# Mutations of a minibinder against a DUF7716 domain protein

The starting design was a helical minibinder of 94 residues, modelled against a bacterial DUF7716 domain-containing protein, of which the sequence below may be a single domain.

Target sequence: MLMMKSFNSINKLVDAFKEDLTIGEQICVYTKPNVDEFVLGQEYWIDDYPDIDDDDNEVFPSGVIGNHLVYLYSGQQFADVIGNVSEQKATATLSDYVAALNYYNQHDTFMDFSS

Starting binder sequence: MSRPRRLLGRLLIKFLPPEEVEEVVRRARELPSEEERRDYLRERLRELFEEQRERLARIMGREGVSEEELERLIREVIEDMVAHRLRLWRREGR

Predicted structure:
């Protein structure tokens, strides 16, 4: 059973994904209700993907429900963005990754870093 | 991210179990070229989605997603999954 974990900064999560994109198969990113994008210095949570019950309703992890958190990003989509940025720009900064995550969240396509 | 794309994105782990996806990936890796691997991944992942299509359509339909939009989203998700795997193999030097 995955226990909920919080982060004071997105950089550790980004670094973890850069080292192993398969983390995305295990976790989703959650946040406070009125937050709908990544902001440097803001707290984030990770926990399991929601379960699906016999009536085909999503059942979010107990820690997510108990802490009144909302879904922000699937781990697989997070991994896709991290991998895409790294492939485009070997020198990508944390700000580049955050911009790309927000861009994907807004446009459903990858941010272009070409000149 | 559109609300339907977010929903499908988090349903994937339950409707495309990692064990089945890993088998498809393992078989794709045995193919000699990137083009063959890409085509194999596309085709086999499509088959996995089709096995779950009625249930996905029901869940997505409750949220107002048409069959046509679901088909578009599935195509997009398959391409993301394929691109993700090809990137991993390129980084491994294969």
């Amino acid at each position: 059973m995955l226990m909920m974990k919080s982060f004071n900064s997105i950089n550790k999560l980004v670094d973890a994904f850069k080292e192993d994109l398969t983390i995305g198969e295990q976790i989703c990113v959650y946040t406070k209700p009125n937050v709908d994008e990544f902001v440097l210095g803001q707290e984030y949570w990770i926990d399991d993907y929601p379960d699906i019950d016999d009536d085909d309703n999503e059942v979010f992890p107990s820690g997510v429900i108990g802490n009144h958190l909302v879904y922000l990003y699937s781990g697989q989509q997070f991994a896709d963005v991290i991998g895409n940025v790294s492939e485009q720009k070997a020198t990508a900064t944390l700000s580049d990754y955050v911009a790309a995550l927000n861009y994907y969240n807004q446009h459903d396509t990858f941010m272009d870093f070409s000149s | 991210m559109s609300r339907p794309r977010r929903l499908l994105g988090r349903l994937l782990i339950k409707f495309l179990p990692p064990e089945e996806v890993e088998e498809v990936v393992r078989r794709a890796r045995e193919l000699p070229s990137e083009e063959e691997r890409r085509d194999y991944l596309r085709e086999r992942l499509r088959e996995l989605f089709e096995e779950q299509r009625e249930r996905l359509a029901r869940i997505m339909g409750r949220e107002g997603v048409s069959e046509e939009e679901l088909e578009r989203l599935i195509r997009e998700v398959i391409e993301d999954m394929v691109a993700h795997r090809l990137r991993l193999w390129r980084r491994e030097g294969r």

The binder's first helix supplied much of the interface. Its R10 formed a salt bridge with target E58 and lay against target P50, F60 and Y71. Binder I13 touched target E25 and Y49, K14 paired with target D51, and both K14 and F15 rested on target I52. Near the N-terminus, binder M1, R5 and R6 met a patch that included target Y104, N105 and D108. Helix 3 faced target D55 and D56, while D80 on binder helix 4 hydrogen-bonded to target Y104.

All structures and effects on binding described here came from computation, with none measured in an experiment.

## K14E

The first variant carried K14E in helix 1, and predicted binding was essentially unchanged. Glutamate gave up the lysine's salt bridge with target D51 but stayed against target I52, while hydrogen bonds rearranged earlier in the helix. Tolerance of a charge reversal suggested that this salt bridge contributed little. The starting design remained the running best.

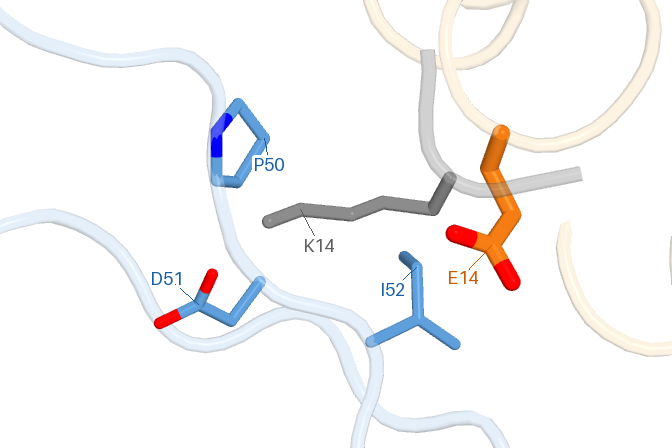
K14E beside target P50, D51 and I52, with the old side chain in gray, the new one in orange and target residues in blue. The close-ups each come from a single predicted structure, whose polar contacts are dashed; the text counts only contacts that most of the models share.

## I13T

I13T, also in helix 1, was predicted to improve binding. Isoleucine had touched target E25 and Y49, whereas threonine kept only the tyrosine contact. A smaller, more polar side chain may have been easier to accommodate beside a carboxylate. Elsewhere, binder L12 reached target Q76 and binder R55 hydrogen-bonded to the backbone of target D53, although binder K14 lost its salt bridge. The variant became the running best.

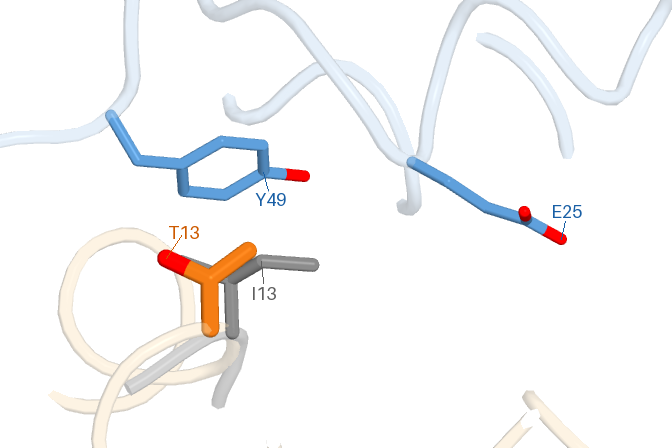
I13T with target E25 and Y49.

## I59R

Adding I59R in helix 3 gave a variant that outperformed the running best in silico. Isoleucine had simply rested against target D56. Arginine preserved that contact and added a hydrogen bond to the D56 backbone, and its positive charge probably suited this aspartate-rich stretch. Binder K14 regained target D51 and binder F15 settled against target I52 and D56, while some other helix 1 contacts lapsed. I59R was carried forward with I13T.

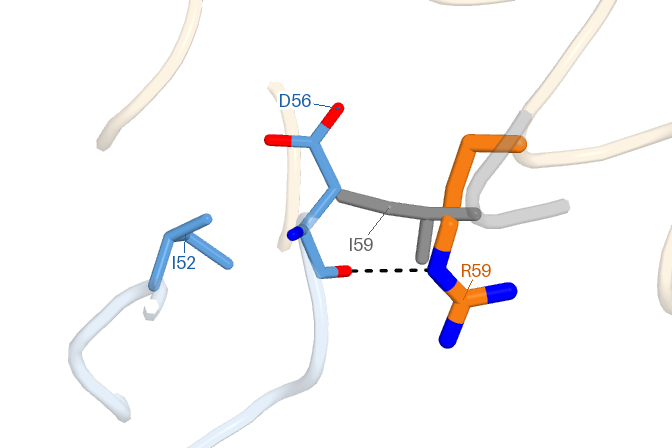
I59R with target I52 and D56.

## R3Y

Predicted binding was reduced by R3Y, near the start of helix 1. Neither arginine nor tyrosine held a lasting contact with the target, and binder M1 actually gained contacts, so the interface did not explain the result. Losing a positive charge near an acidic target was one possible cause. The mutation was dropped.

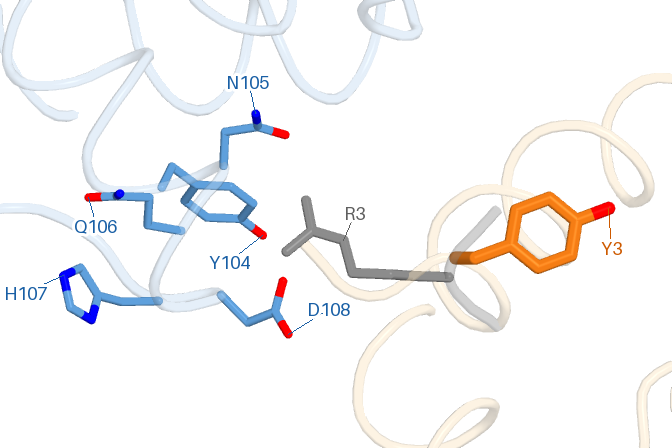
R3Y and the target segment from Y104 to D108.

## K14W

With K14W, predicted binding stayed about level with the running best. Like glutamate before it, tryptophan retained target I52 and lost the salt bridge to target D51. The neighbouring binder F15 came away from the target, while binder R3 and L11 picked up contacts. The large ring brought no apparent net benefit, and lysine stayed.

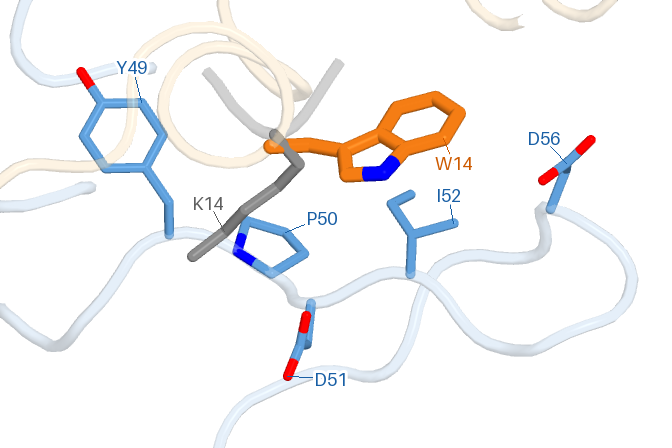
K14W with target Y49, P50, D51, I52 and D56.

## H84M

The helix 4 mutation H84M was predicted to impair binding. Histidine had lain against target L21 and Q76 and hydrogen-bonded to target E25 and Q76. Methionine only grazed this surface, and binder R87 also lost its contacts with target L21 and G83. The site seemed to favor the polar ring, whose hydrogen bonds a flexible hydrophobic chain could not replace. H84 was retained.

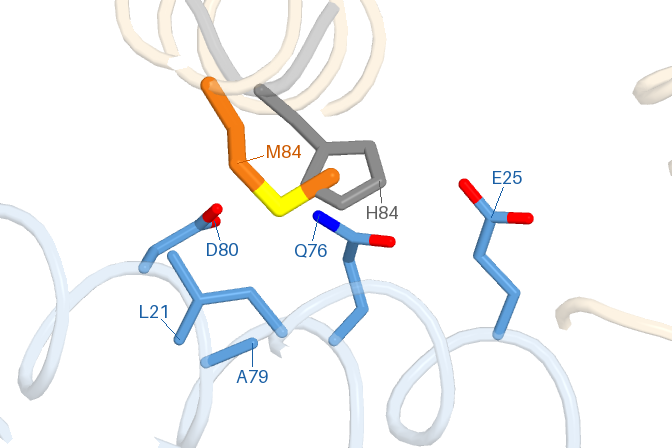
H84M with target L21, E25, Q76, A79 and D80.

## R10K

R10K in helix 1 was expected to reduce affinity sharply. The local contacts offered little explanation: lysine kept the salt bridge with target E58 and the contacts with target P50 and Y71, and it also touched target F60. Farther away, binder H84 lost its hydrogen bond to target Q76, and binder F15 and R87 lost contacts, though it was unclear whether these changes caused the drop. The running best kept arginine.

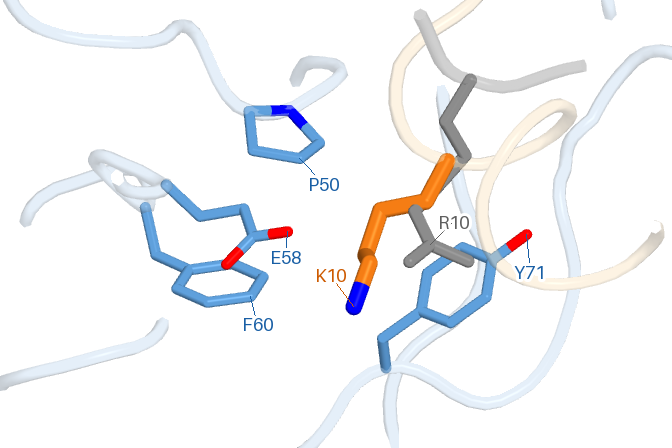
R10K among target P50, E58, F60 and Y71.

## M81R

M81R in helix 4 was predicted to boost binding. Methionine had made no consistent contact, but arginine reached target Q76 and formed a salt bridge with target D80. Putting an idle position to work against an acidic residue apparently outweighed the loss of the contacts between binder H84 and target Q76. The mutation joined I13T and I59R in the running best.

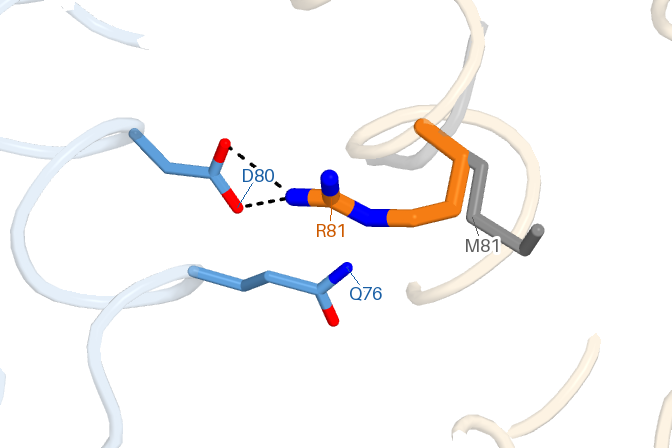
M81R with target Q76 and D80.

## R81I

The R81I variant underperformed in silico by a wide margin. Isoleucine, short and uncharged, kept neither the contact with target Q76 nor the salt bridge with target D80. The position was disengaged again, as it had been with methionine, which supported the idea that arginine's reach and charge mattered. The variant was discarded.

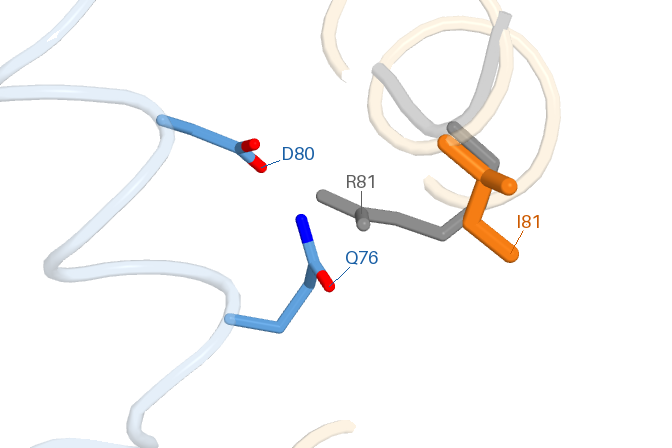
R81I with target Q76 and D80.

## F15K

F15K in helix 1 was predicted to diminish binding greatly. Phenylalanine had lain against target I52 and D56. Lysine still touched I52 and even formed a salt bridge with D56, but a slender charged chain probably covered the hydrophobic isoleucine less well than an aromatic ring. Even on this acidic target, an added salt bridge did not guarantee a predicted gain. F15 stayed.

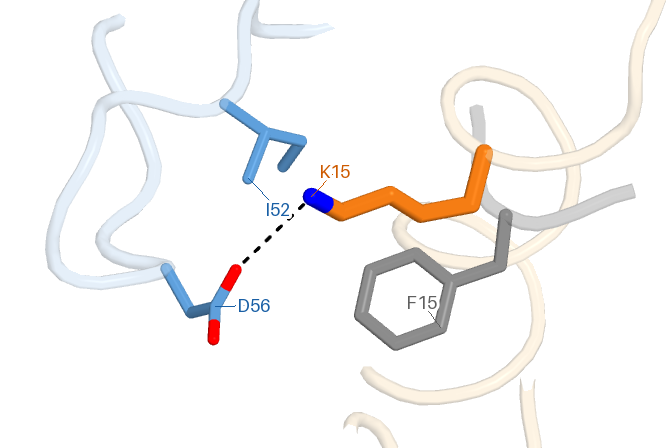
F15K with target I52 and D56.

## R81H

Predicted binding was greatly reduced by R81H. Histidine maintained the contact with target Q76 but made no salt bridge to target D80, and binder R87 and L88 lost contacts farther along helix 4. Histidine is shorter than arginine and mostly neutral at physiological pH. Taken with methionine and isoleucine, it suggested that this position needed a long, positive side chain. Arginine was kept.

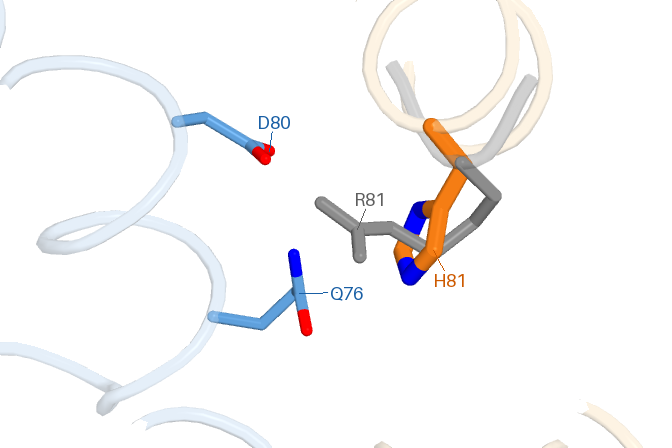
R81H with target Q76 and D80.

## D80N

The binder mutation D80N in helix 4 was expected to enhance affinity. In the running best, this aspartate had touched target F110 and sat close to the target's own D80, bringing like charges together. Asparagine, similar in size but neutral, rested against target D80 and hydrogen-bonded to it, plausibly turning a repulsion into an attraction.

The binder also shifted on the target, so the gain may not have been purely local. Binder M1 gained contacts with target Y73, Q77 and Y104, and binder K14 lost its salt bridge. Binder R81 let go of target D80 and, in the new arrangement, paired with target E25. D80N was added to the running best.

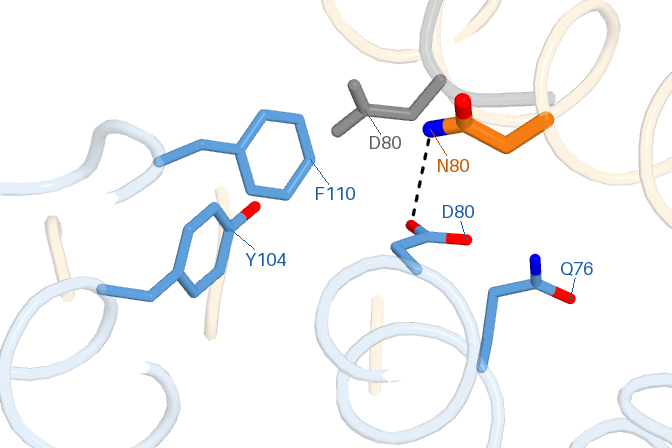
Binder D80N with target Q76, D80, Y104 and F110.

## R10K revisited

On the updated running best, R10K left predicted binding about the same. Lysine again preserved the salt bridge to target E58 and the contacts with target P50 and Y71, though it lacked arginine's packing against target E58 and F60. The contrast with the earlier large loss suggested that the cost of this mutation depended on the rest of the interface, which now included R81 and N80. The mutation was not adopted.

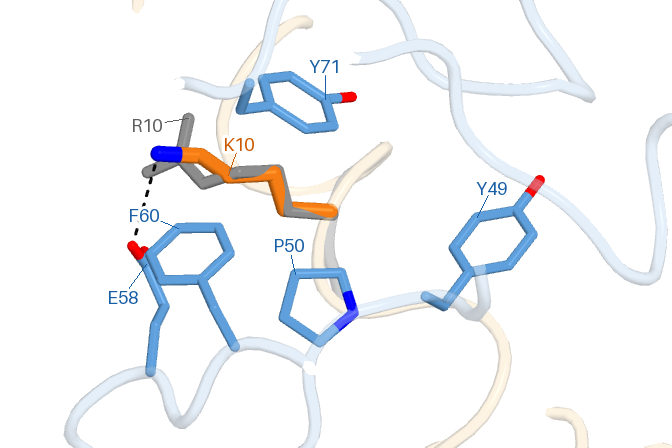
R10K with target Y49, P50, E58, F60 and Y71.

## R5H

R5H in helix 1 was predicted to impair binding severely. Arginine had formed a salt bridge with target D108, a hydrogen bond to target Y104 and a backbone hydrogen bond to target Q77. Histidine still lay against Y104 and D108 but made none of these polar interactions. Touching this patch was apparently not enough without arginine's charge and hydrogen bonds, and R5 was retained.

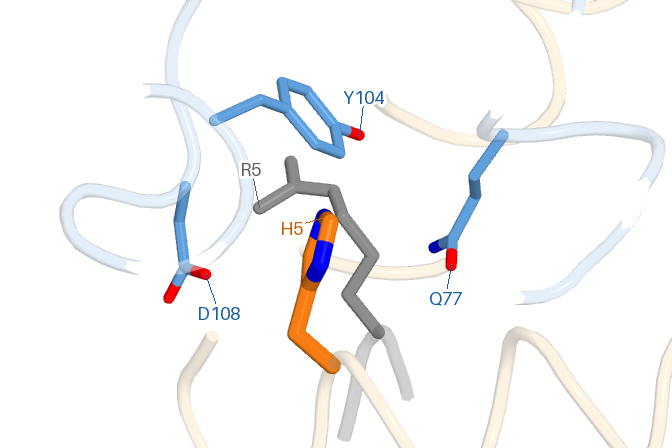
R5H with target Q77, Y104 and D108.

## K14E revisited

Repeating K14E produced no appreciable change in predicted binding. By this stage lysine touched only target I52, and glutamate had no persistent contact at all. The binder was modelled in a different pose, which made a direct comparison of contacts less certain, but the outcome agreed with the earlier tolerance at this position. The running best was unchanged.

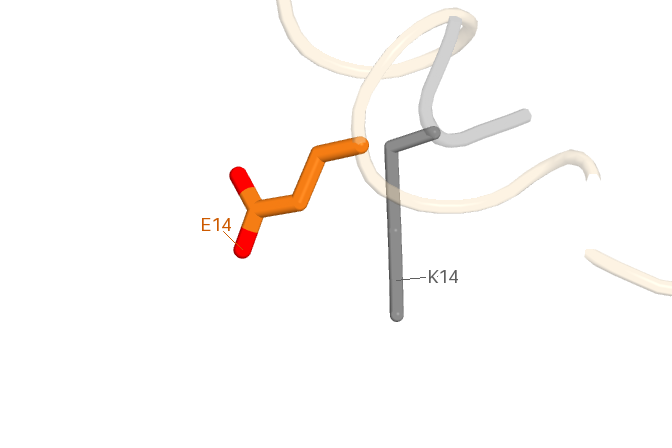
K14E with the old binder superposed on the new pose and no target residue near enough to be drawn.

## R62K

The helix 3 variant R62K performed on a par with the running best in silico. Arginine had hydrogen-bonded to the backbone of target D55, whereas lysine merely brushed target D56. Other contacts also lapsed, including the salt bridge between binder R81 and target E25. These interactions seemed dispensable in this setting, although the value of a positive charge at position 62 went untested. R62 stayed.

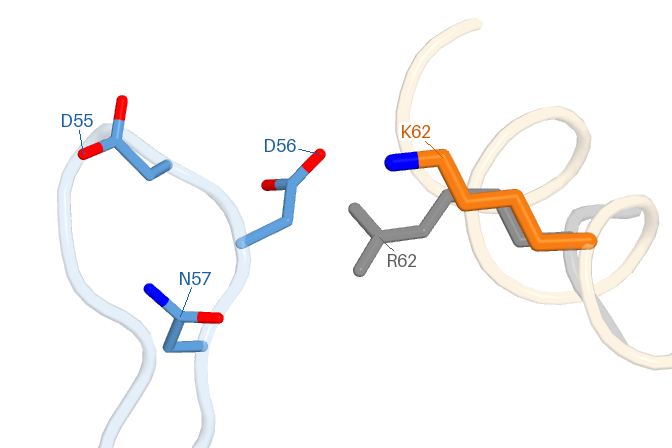
R62K with target D55, D56 and N57.

## M1S

Predicted binding was about unchanged by M1S, in the N-terminal loop. Methionine had rested on target Y73, Q77 and Y104 and shared a backbone hydrogen bond with target N105, while serine made no stable contact. Binder R5 and R62 gained hydrogen bonds to the target backbone, which may have compensated. The M1 contacts had also come and gone in earlier variants without tracking the outcome, so they probably contributed little. The mutation was not kept.

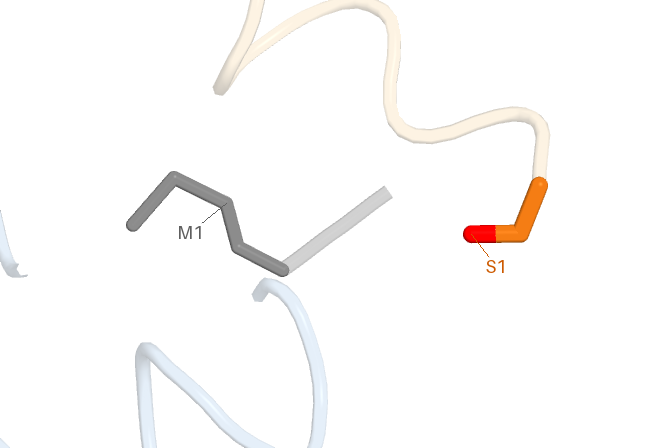
M1S with the old binder overlaid on the new pose and no target residue close enough to be shown.

## The resulting design

The best design overall combined I13T, I59R, D80N and M81R. It far outperformed the starting design in silico, and its interface was predicted with confidence.

Final binder sequence: MSRPRRLLGRLLTKFLPPEEVEEVVRRARELPSEEERRDYLRERLRELFEEQRERLARRMGREGVSEEELERLIREVIENRVAHRLRLWRREGR

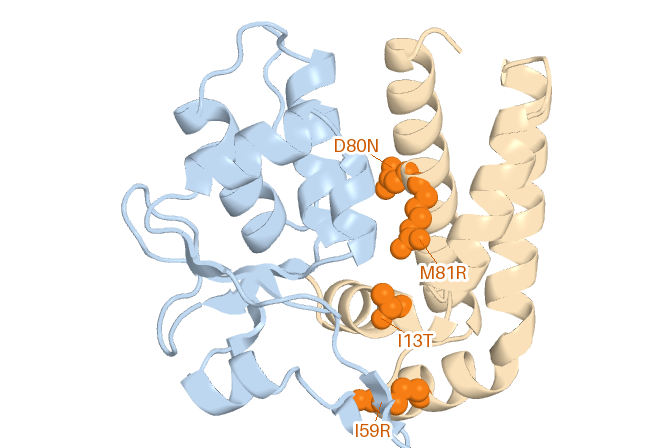
The whole final complex, with the target in pale blue, the binder in pale orange and side chains that differ from the start as orange spheres.

## What the predictions favored

The predictions favored a binder that met the target's acidic surface with long, positive side chains able to donate hydrogen bonds. The clearest cases were binder R5 at target Y104 and D108, binder R59 at target D56 and E58, and binder R81 at target Q76 and a nearby carboxylate, either D80 or E25. Arginine was also the safer choice at binder position 10, where lysine was very costly in one background and neutral in another.

Other binder positions favored neutral polar groups: threonine at 13 against target Y49, asparagine at 80 opposite target D80, and histidine at 84 beside target L21 and D80. At position 15, phenylalanine against target I52 was strongly preferred to lysine. Binder positions 1, 14 and 62 tolerated the mutations tried and looked like the best places for variation.

The predictions argued against placing an acid opposite target D80, putting shorter or uncharged side chains at binder positions 5 and 81, exchanging binder H84 for methionine, or trading the ring of binder F15 for a salt bridge. They also advised caution with binder R3, where tyrosine reduced predicted binding even though neither side chain steadily touched the target.